A nanobody against a DUF2384 domain-containing protein

The starting design is a nanobody that sits against a largely helical surface of a DUF2384 domain-containing protein from a Gemmatimonadota bacterium. The structures and the effects on binding described here are all computational predictions, not experimental measurements.

Target sequence: MAEARTTRNQTGTQKRAQRSGSPIFRLAQDQEAIIRVGHYLQARKGFASDSELADVFPVNRSRISRWKRGEAPEPENARILRDLATVVAQLAEYYDPAVIPSWLRGHNPDLGGRRPLDLIHEGGHLPEILSTIEAQTSGAYL

Starting nanobody: QVQLVETGGGLVQPGGSLRLSCTASGFTVSDHHMTWYRQAPGKQRELVAVIFDDGDPANYTDSVRGRFTISRDNTKNMVYLQMNSLKPEDTAVYYCNVLTYSSWGQGTQVTVSS

Predicted starting complex, target first:
Amino acid sequence: MAEARTTRNQTGTQKRAQRSGSPIFRLAQDQEAIIRVGHYLQARKGFASDSELADVFPVNRSRISRWKRGEAPEPENARILRDLATVVAQLAEYYDPAVIPSWLRGHNPDLGGRRPLDLIHEGGHLPEILSTIEAQTSGAYL
Amino acid sequence: QVQLVETGGGLVQPGGSLRLSCTASGFTVSDHHMTWYRQAPGKQRELVAVIFDDGDPANYTDSVRGRFTISRDNTKNMVYLQMNSLKPEDTAVYYCNVLTYSSWGQGTQVTVSS
Repeated sequence: MAEARTTRNQTGTQKRAQRSGSPIFRLAQDQEAIIRVGHYLQARKGFASDSELADVFPVNRSRISRWKRGEAPEPENARILRDLATVVAQLAEYYDPAVIPSWLRGHNPDLGGRRPLDLIHEGGHLPEILSTIEAQTSGAYL
Repeated sequence: QVQLVETGGGLVQPGGSLRLSCTASGFTVSDHHMTWYRQAPGKQRELVAVIFDDGDPANYTDSVRGRFTISRDNTKNMVYLQMNSLKPEDTAVYYCNVLTYSSWGQGTQVTVSS
């Protein structure tokens, strides 16, 4: 599988030995941890605290602290964090950060009455969410 | 109004050290996660280091881990990046930031060259 473009950040497969006392994280098993910290920083911008962010997944706050140290989230949580970071980054181009939580939790007519946060959880809706933000923020009103 | 001013860059030989400073105004540094980014010519800006507002251990990109240390002085409202064992690949403009604030300062140039 030569995924290759080996010159890109080819990271190894996550070991299934998690925090159950295993001492081993190998470099080949890991994504670059600082990129994950970057996702955390961006997503956190749309929330008032680590506790509020933790409720999104949900996880407890101590799990957030482990992510901040660069430990990999479980795959579903890693996806949610990355997608949330992407959505928050786009919202922050247009909205005061204090508004972002309400936008994420609000029923959105342009998303068929669904809440963006629920769609982030489901997965597979990121292009639709981003297009909705663009449409709602680029529309002129006279 | 949030303002961040980076200083302390310069020309240094490989293996040398520099200490970068970030002076913050308009907010209290200890209340926020603070970051250093760098941008080399022709490359995208990359996160280098972060210090958290809650006492969690600082984190670093792998290429600088063990060589760079982020710290802060709350009495002066400043953030620092101590850079040791500098290499040519550390050559970049360095920026500090808070919660990935959308505006960037001018940064401070670090050049590592024989």

Numbering runs sequentially along each chain, without an antibody scheme. The nanobody's H33, in CDR1, and V50 and F52, in CDR2, lie against the target helix bearing Y40 and L41. Further along CDR2, D54, D56, P57 and N59 gather around the target's K68 and R69. Framework residues L47 and T61 cover the target's I34, and T100 in CDR3 reaches its Q42. All mutations are in the nanobody, and each mutant is built on and compared with the working design, the best one so far.

The first mutant is F52W+N59S. F52 rests against the target's Y40 and K68, while N59 touches I34 and hydrogen-bonds to the backbone of K68 and R69. The pair is expected to reduce affinity sharply, and the model cannot place the nanobody reliably. Tryptophan may be too bulky, or serine too short to reach the backbone, but the two effects cannot be separated.

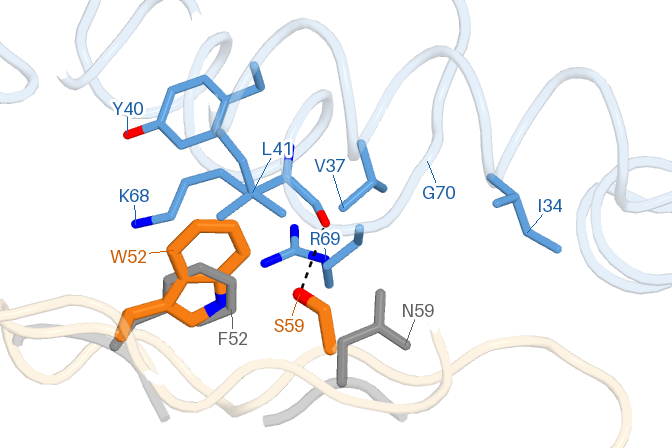
F52W+N59S near the target's Y40, K68 and R69, with old side chains in gray, new ones in orange and target residues in blue. The close-ups each come from a single predicted structure, whose polar contacts are dashed; the text goes by what most predictions agree on, which may be fewer bonds.

F52Y+T100R changes the same phenylalanine along with T100, which hydrogen-bonds to the target's Q42. This mutant comes out ahead in the prediction and becomes the working design. Y52 stays against K68 and adds a hydrogen bond to its backbone, whereas R100 only grazes the target's K45 and P97. The tyrosine hydroxyl is a plausible source of the gain, though neither mutation is tested alone.

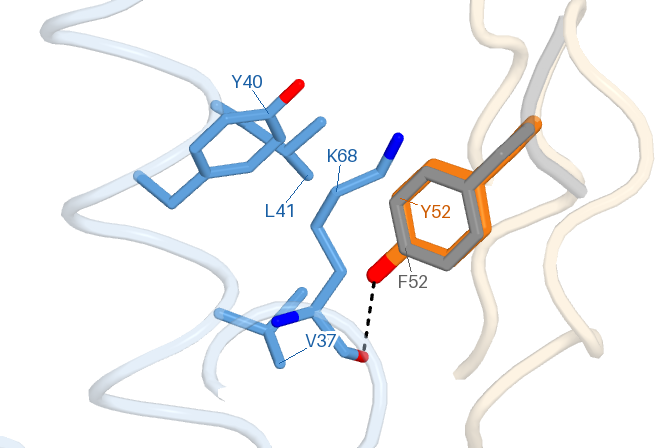
F52Y with the target's V37, Y40, L41 and K68.

H33F replaces a histidine that hydrogen-bonds to the target's Y40 and leans on both Y40 and L41. The mutant falls behind in the prediction and is set aside. F33 keeps both neighbors and reaches R44, but cannot form the hydrogen bond. Elsewhere, the nanobody's N59 leaves I34, T61 and D62 lose their hydrogen bonds to E32, and D62 ends up against the target's like-charged D30. The larger ring may shift the whole nanobody, at a cost to the framework contacts.

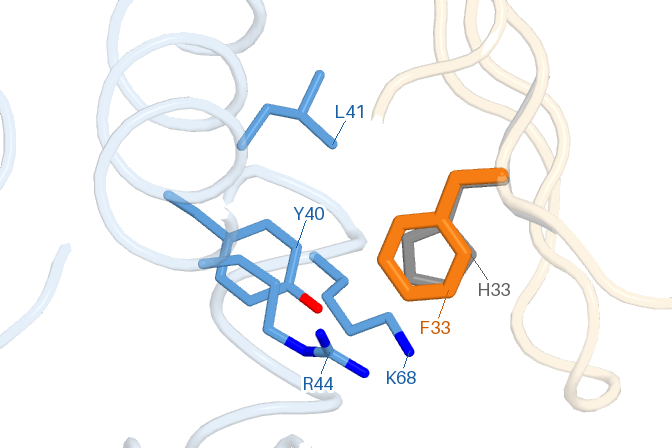
H33F near the target's Y40, L41 and R44, with the old binder laid onto the new pose.

N59D turns an amide into a carboxylate where the asparagine touches the target's I34 and hydrogen-bonds to the backbone of K68. A large loss of affinity is expected, and no dependable binding mode emerges. Aspartate has nearly the same shape but cannot donate a hydrogen bond, which would matter if the partner is a backbone carbonyl.

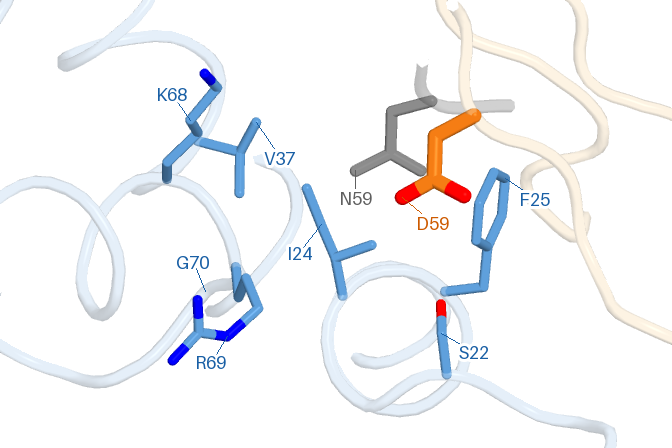
N59D with the target's V37, K68, R69 and G70.

D54 forms a salt bridge with the target's K68 but also lies close to the negative charge of its D50. D54Y, which removes both interactions, comes out far behind in the prediction, with the nanobody's position left uncertain. Any relief from repulsion seems to be outweighed, perhaps because a large ring fits poorly where a small polar group meets the lysine.

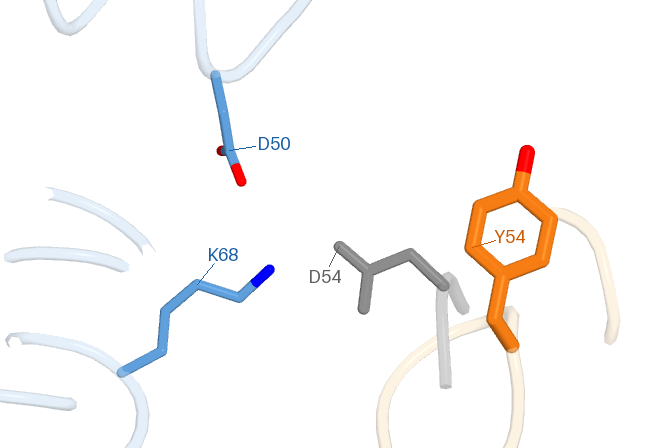
D54Y beside the target's D50 and K68, with the mutant laid onto the earlier design's pose.

Y52E+P57V alters the tyrosine that holds the target's K68 and the proline that rests on R69. Predicted affinity drops steeply, and the model does not settle on a complex. A glutamate might seem a good partner for lysine, but it gives up the ring's broad surface, while losing the proline may loosen CDR2. Either could be responsible.

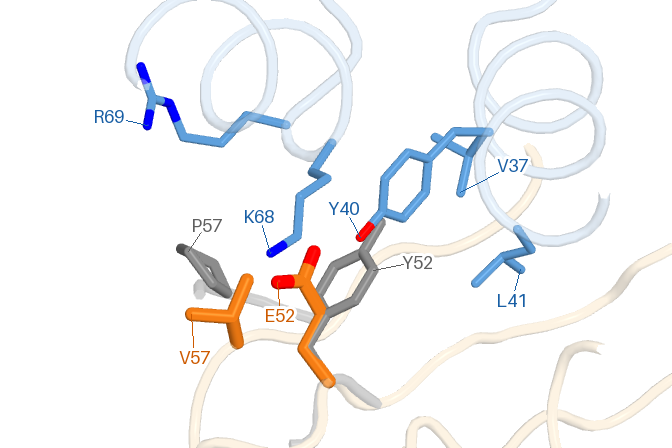
Y52E+P57V near the target's Y40, K68 and R69, with the mutant laid onto the earlier design's pose.

V50F enlarges a small hydrophobic side chain that touches the target's L41. It is expected to reduce affinity greatly, and it yields no trustworthy pose. The valine probably fills the available space already, so that a phenyl ring would hold the two surfaces apart.

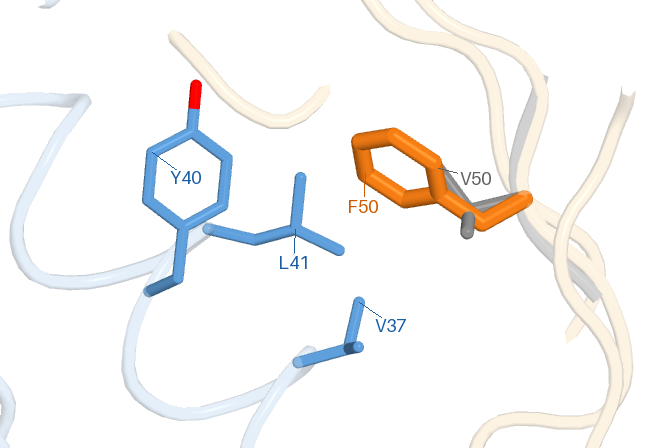
V50F with the target's V37, Y40 and L41, the mutant laid onto the earlier design's pose.

D56N neutralizes an aspartate that lies along the target's K68 and makes a salt bridge to it. The prediction puts this mutant far behind and cannot dock it convincingly. Because asparagine preserves the size and polarity, the likely explanation is that the negative charge itself is needed.

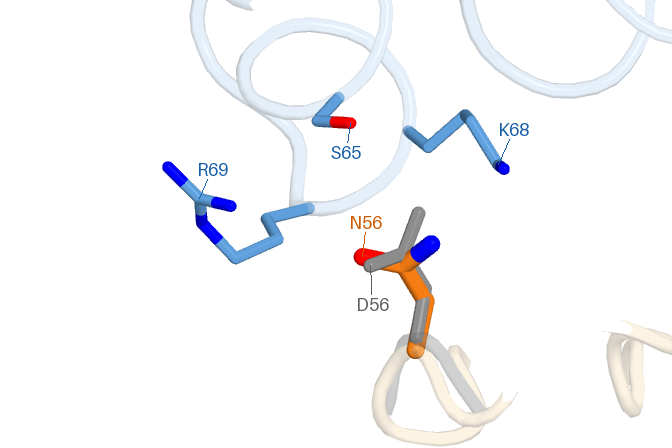
D56N near the target's S65, K68 and R69, with the mutant laid onto the earlier design's pose.

H33I returns to the histidine that hydrogen-bonds to the target's Y40 and contacts L41, this time with a branched aliphatic side chain. The mutation is expected to enhance affinity, and it joins F52Y+T100R in the working design. I33 gives up the histidine's contacts and settles against the target's R44, while the nanobody's D53 gains a salt bridge to that arginine. Phenylalanine also reached R44 but produced no such bridge, so the compact isoleucine may help by letting the two charges meet. The hydrogen bond to Y40 appears dispensable.

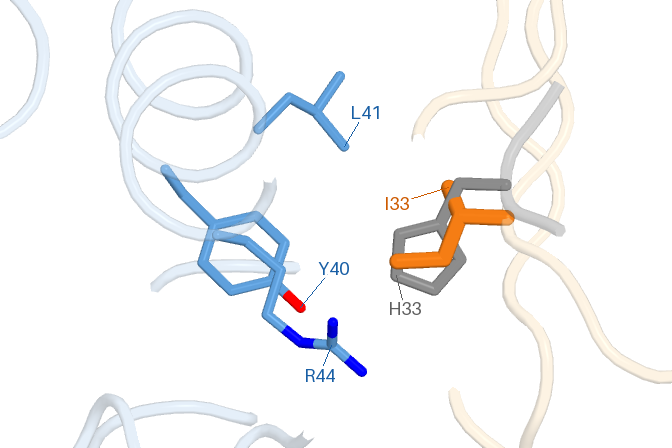
H33I with the target's Y40, L41 and R44.

Y52L puts leucine in place of the tyrosine that lies against the target's K68 and hydrogen-bonds to its backbone. The modelled affinity falls a long way, and the placement becomes unreliable. Hydrophobicity alone seems insufficient here, since leucine offers neither the flat ring nor the hydroxyl.

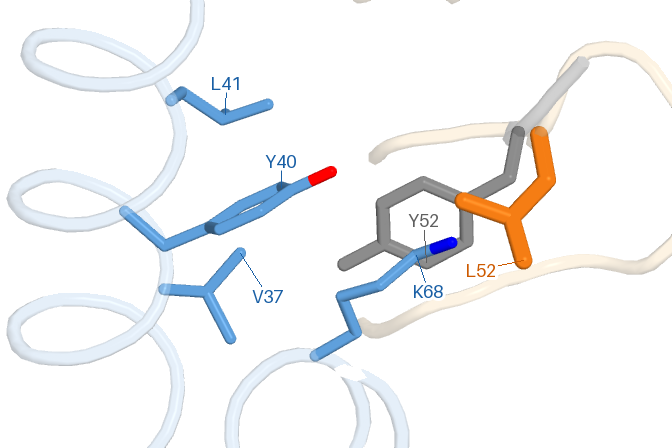
Y52L near the target's Y40, L41 and K68, with the mutant laid onto the earlier design's pose.

In N59S+L99K, the asparagine being replaced hydrogen-bonds to the backbone of the target's K68 and R69, and the CDR3 leucine nestles among L41, R44 and K45. The mutant comes out far behind in the prediction, without a credible pose. Serine may fall short of the backbone, and lysine would bring a positive charge to two basic target residues. N59S has appeared only in pairs, so its share of the loss is unknown.

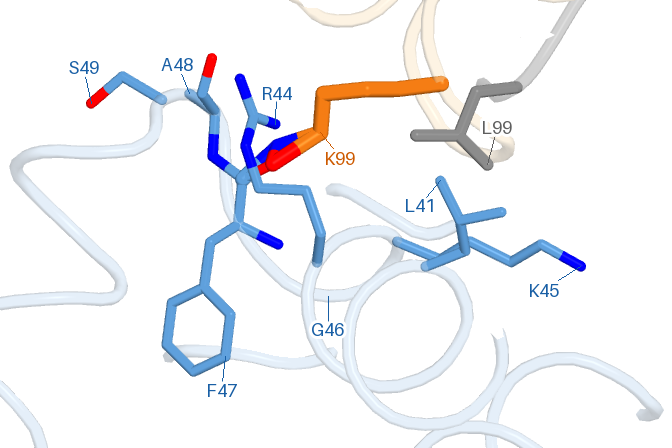
L99K with the target's L41, R44 and K45.

I33L+D53G changes two partners of the target's R44: the isoleucine that rests against it and the aspartate that pairs with its charge. This is expected to reduce affinity severely, and the model finds no arrangement it can trust. Glycine removes the salt bridge and makes the loop more flexible, which could be explanation enough. Whether leucine alone would serve at position 33 remains open.

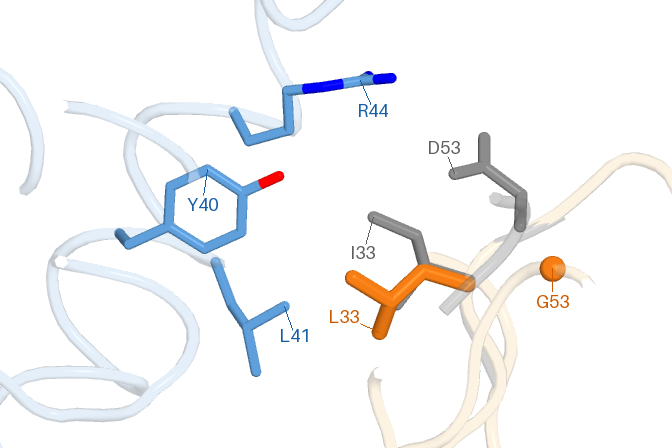
I33L+D53G near the target's Y40, L41 and R44, with the mutant laid onto the earlier design's pose.

Y52D offers the target's K68 a short acid in place of the tyrosine's ring contact and backbone hydrogen bond. It trails far behind in the prediction, and its binding mode is unresolved. Taken with the leucine and glutamate mutants, this suggests that position 52 needs an aromatic ring, and that more negative charge beside the nanobody's D53, D54 and D56 is no substitute.

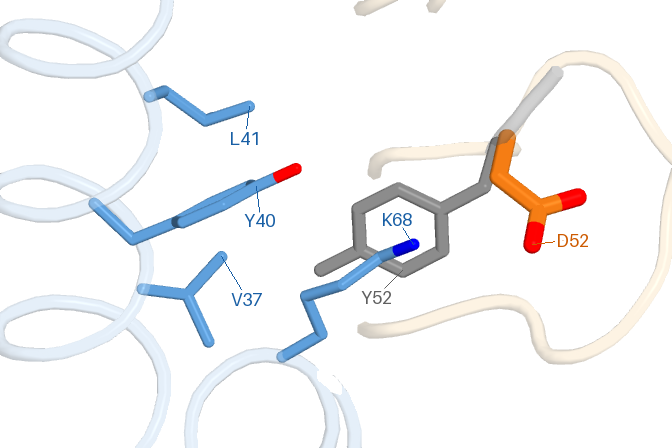
Y52D near the target's V37, Y40, L41 and K68, with the mutant laid onto the earlier design's pose.

N59D is now tried in the design carrying I33, where N59 hydrogen-bonds to the backbone of both K68 and R69 on the target. Again the expected loss of affinity is large and the pose is in doubt. The same result in two backgrounds supports the idea that this site needs the amide's hydrogen-bond donor, despite the basic target residues nearby.

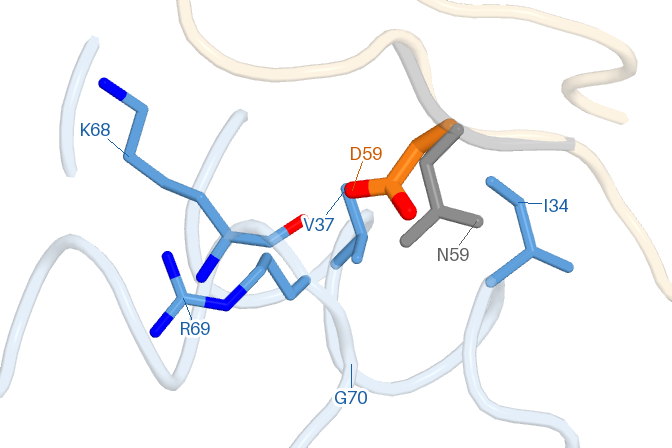
N59D near the target's I34, K68, R69 and G70, with the mutant laid onto the earlier design's pose.

D54T+L99E removes the aspartate between the target's K68 and D50 and puts an acid in place of the leucine touching L41, R44 and K45. Predicted affinity is essentially unchanged, so the working design stays as it is. T54 hydrogen-bonds to K68, trading away both the salt bridge and the repulsion from D50. E99 retains only the L41 contact and makes no salt bridge, while the nanobody's I33 and Y52 pick up contacts with Y40. Gains and losses may simply cancel.

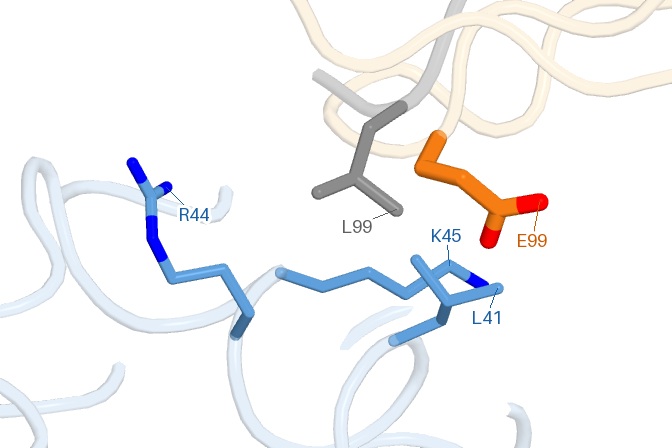
L99E with the target's L41, R44 and K45.

D56K reverses the charge of an aspartate that sits near the target's D50, hydrogen-bonds to S65 and forms a salt bridge with K68. The mutant comes out far behind in the prediction, with no well-defined complex. Lysine could in principle favor D50, but it would face the like charge of K68. As with D56N, the pairing with K68 seems to matter more.

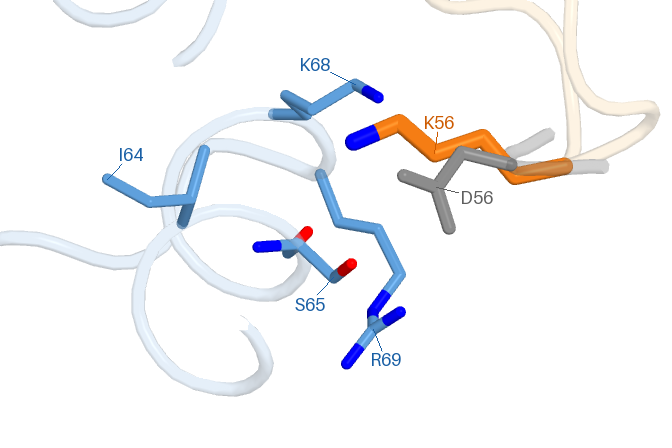
D56K near the target's S65, K68 and R69, with the mutant laid onto the earlier design's pose.

D54S+L99F shortens the aspartate that pairs with the target's K68 and enlarges the leucine lying against L41, R44 and K45. A steep reduction in affinity is expected, and the model cannot seat the nanobody with any assurance. Since the similar threonine was tolerated at position 54, albeit alongside E99, crowding by the phenylalanine is the likelier cause, though serine cannot be excluded.

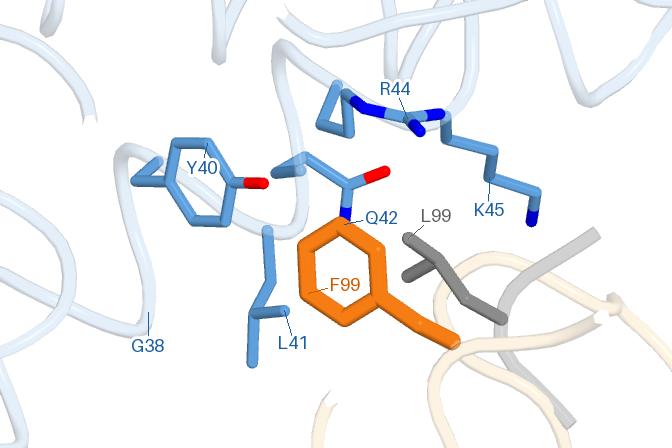
L99F near the target's L41, R44 and K45, with the mutant laid onto the earlier design's pose.

The best design overall is H33I+F52Y+T100R. It comes out far ahead of the start in the prediction, although its modelled interface is only moderately certain.

Final nanobody: QVQLVETGGGLVQPGGSLRLSCTASGFTVSDHIMTWYRQAPGKQRELVAVIYDDGDPANYTDSVRGRFTISRDNTKNMVYLQMNSLKPEDTAVYYCNVLRYSSWGQGTQVTVSS

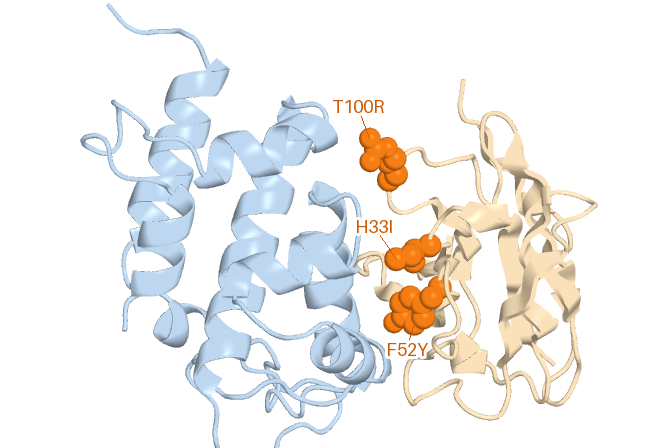
The whole final complex, with the target in pale blue, the nanobody in pale orange and side chains that differ from the start as orange spheres.

The predictions favor a binder that surrounds the target's K68, with a tyrosine at position 52 along the lysine, an aspartate at 56 pairing with its charge, and an asparagine at 59 bonding to the backbone there and at R69. Position 54 seems to suit a small polar residue, either aspartate or, in one double mutant, threonine. On the neighboring helix, the target's L41 and R44 are best met by modest aliphatic side chains, the binder's I33, V50 and L99, with its D53 supplying a salt bridge to R44. Framework residues L47, T61 and D62 complete the surface at the target's I34 and E32, though they were never varied. R100 is carried along without a clear role at the final interface.

The changes to avoid, on these predictions, are aromatic bulk at binder positions 33, 50, 54 and probably 99, loss of the ring at 52, loss of the negative charge at 56, and an acid at 59.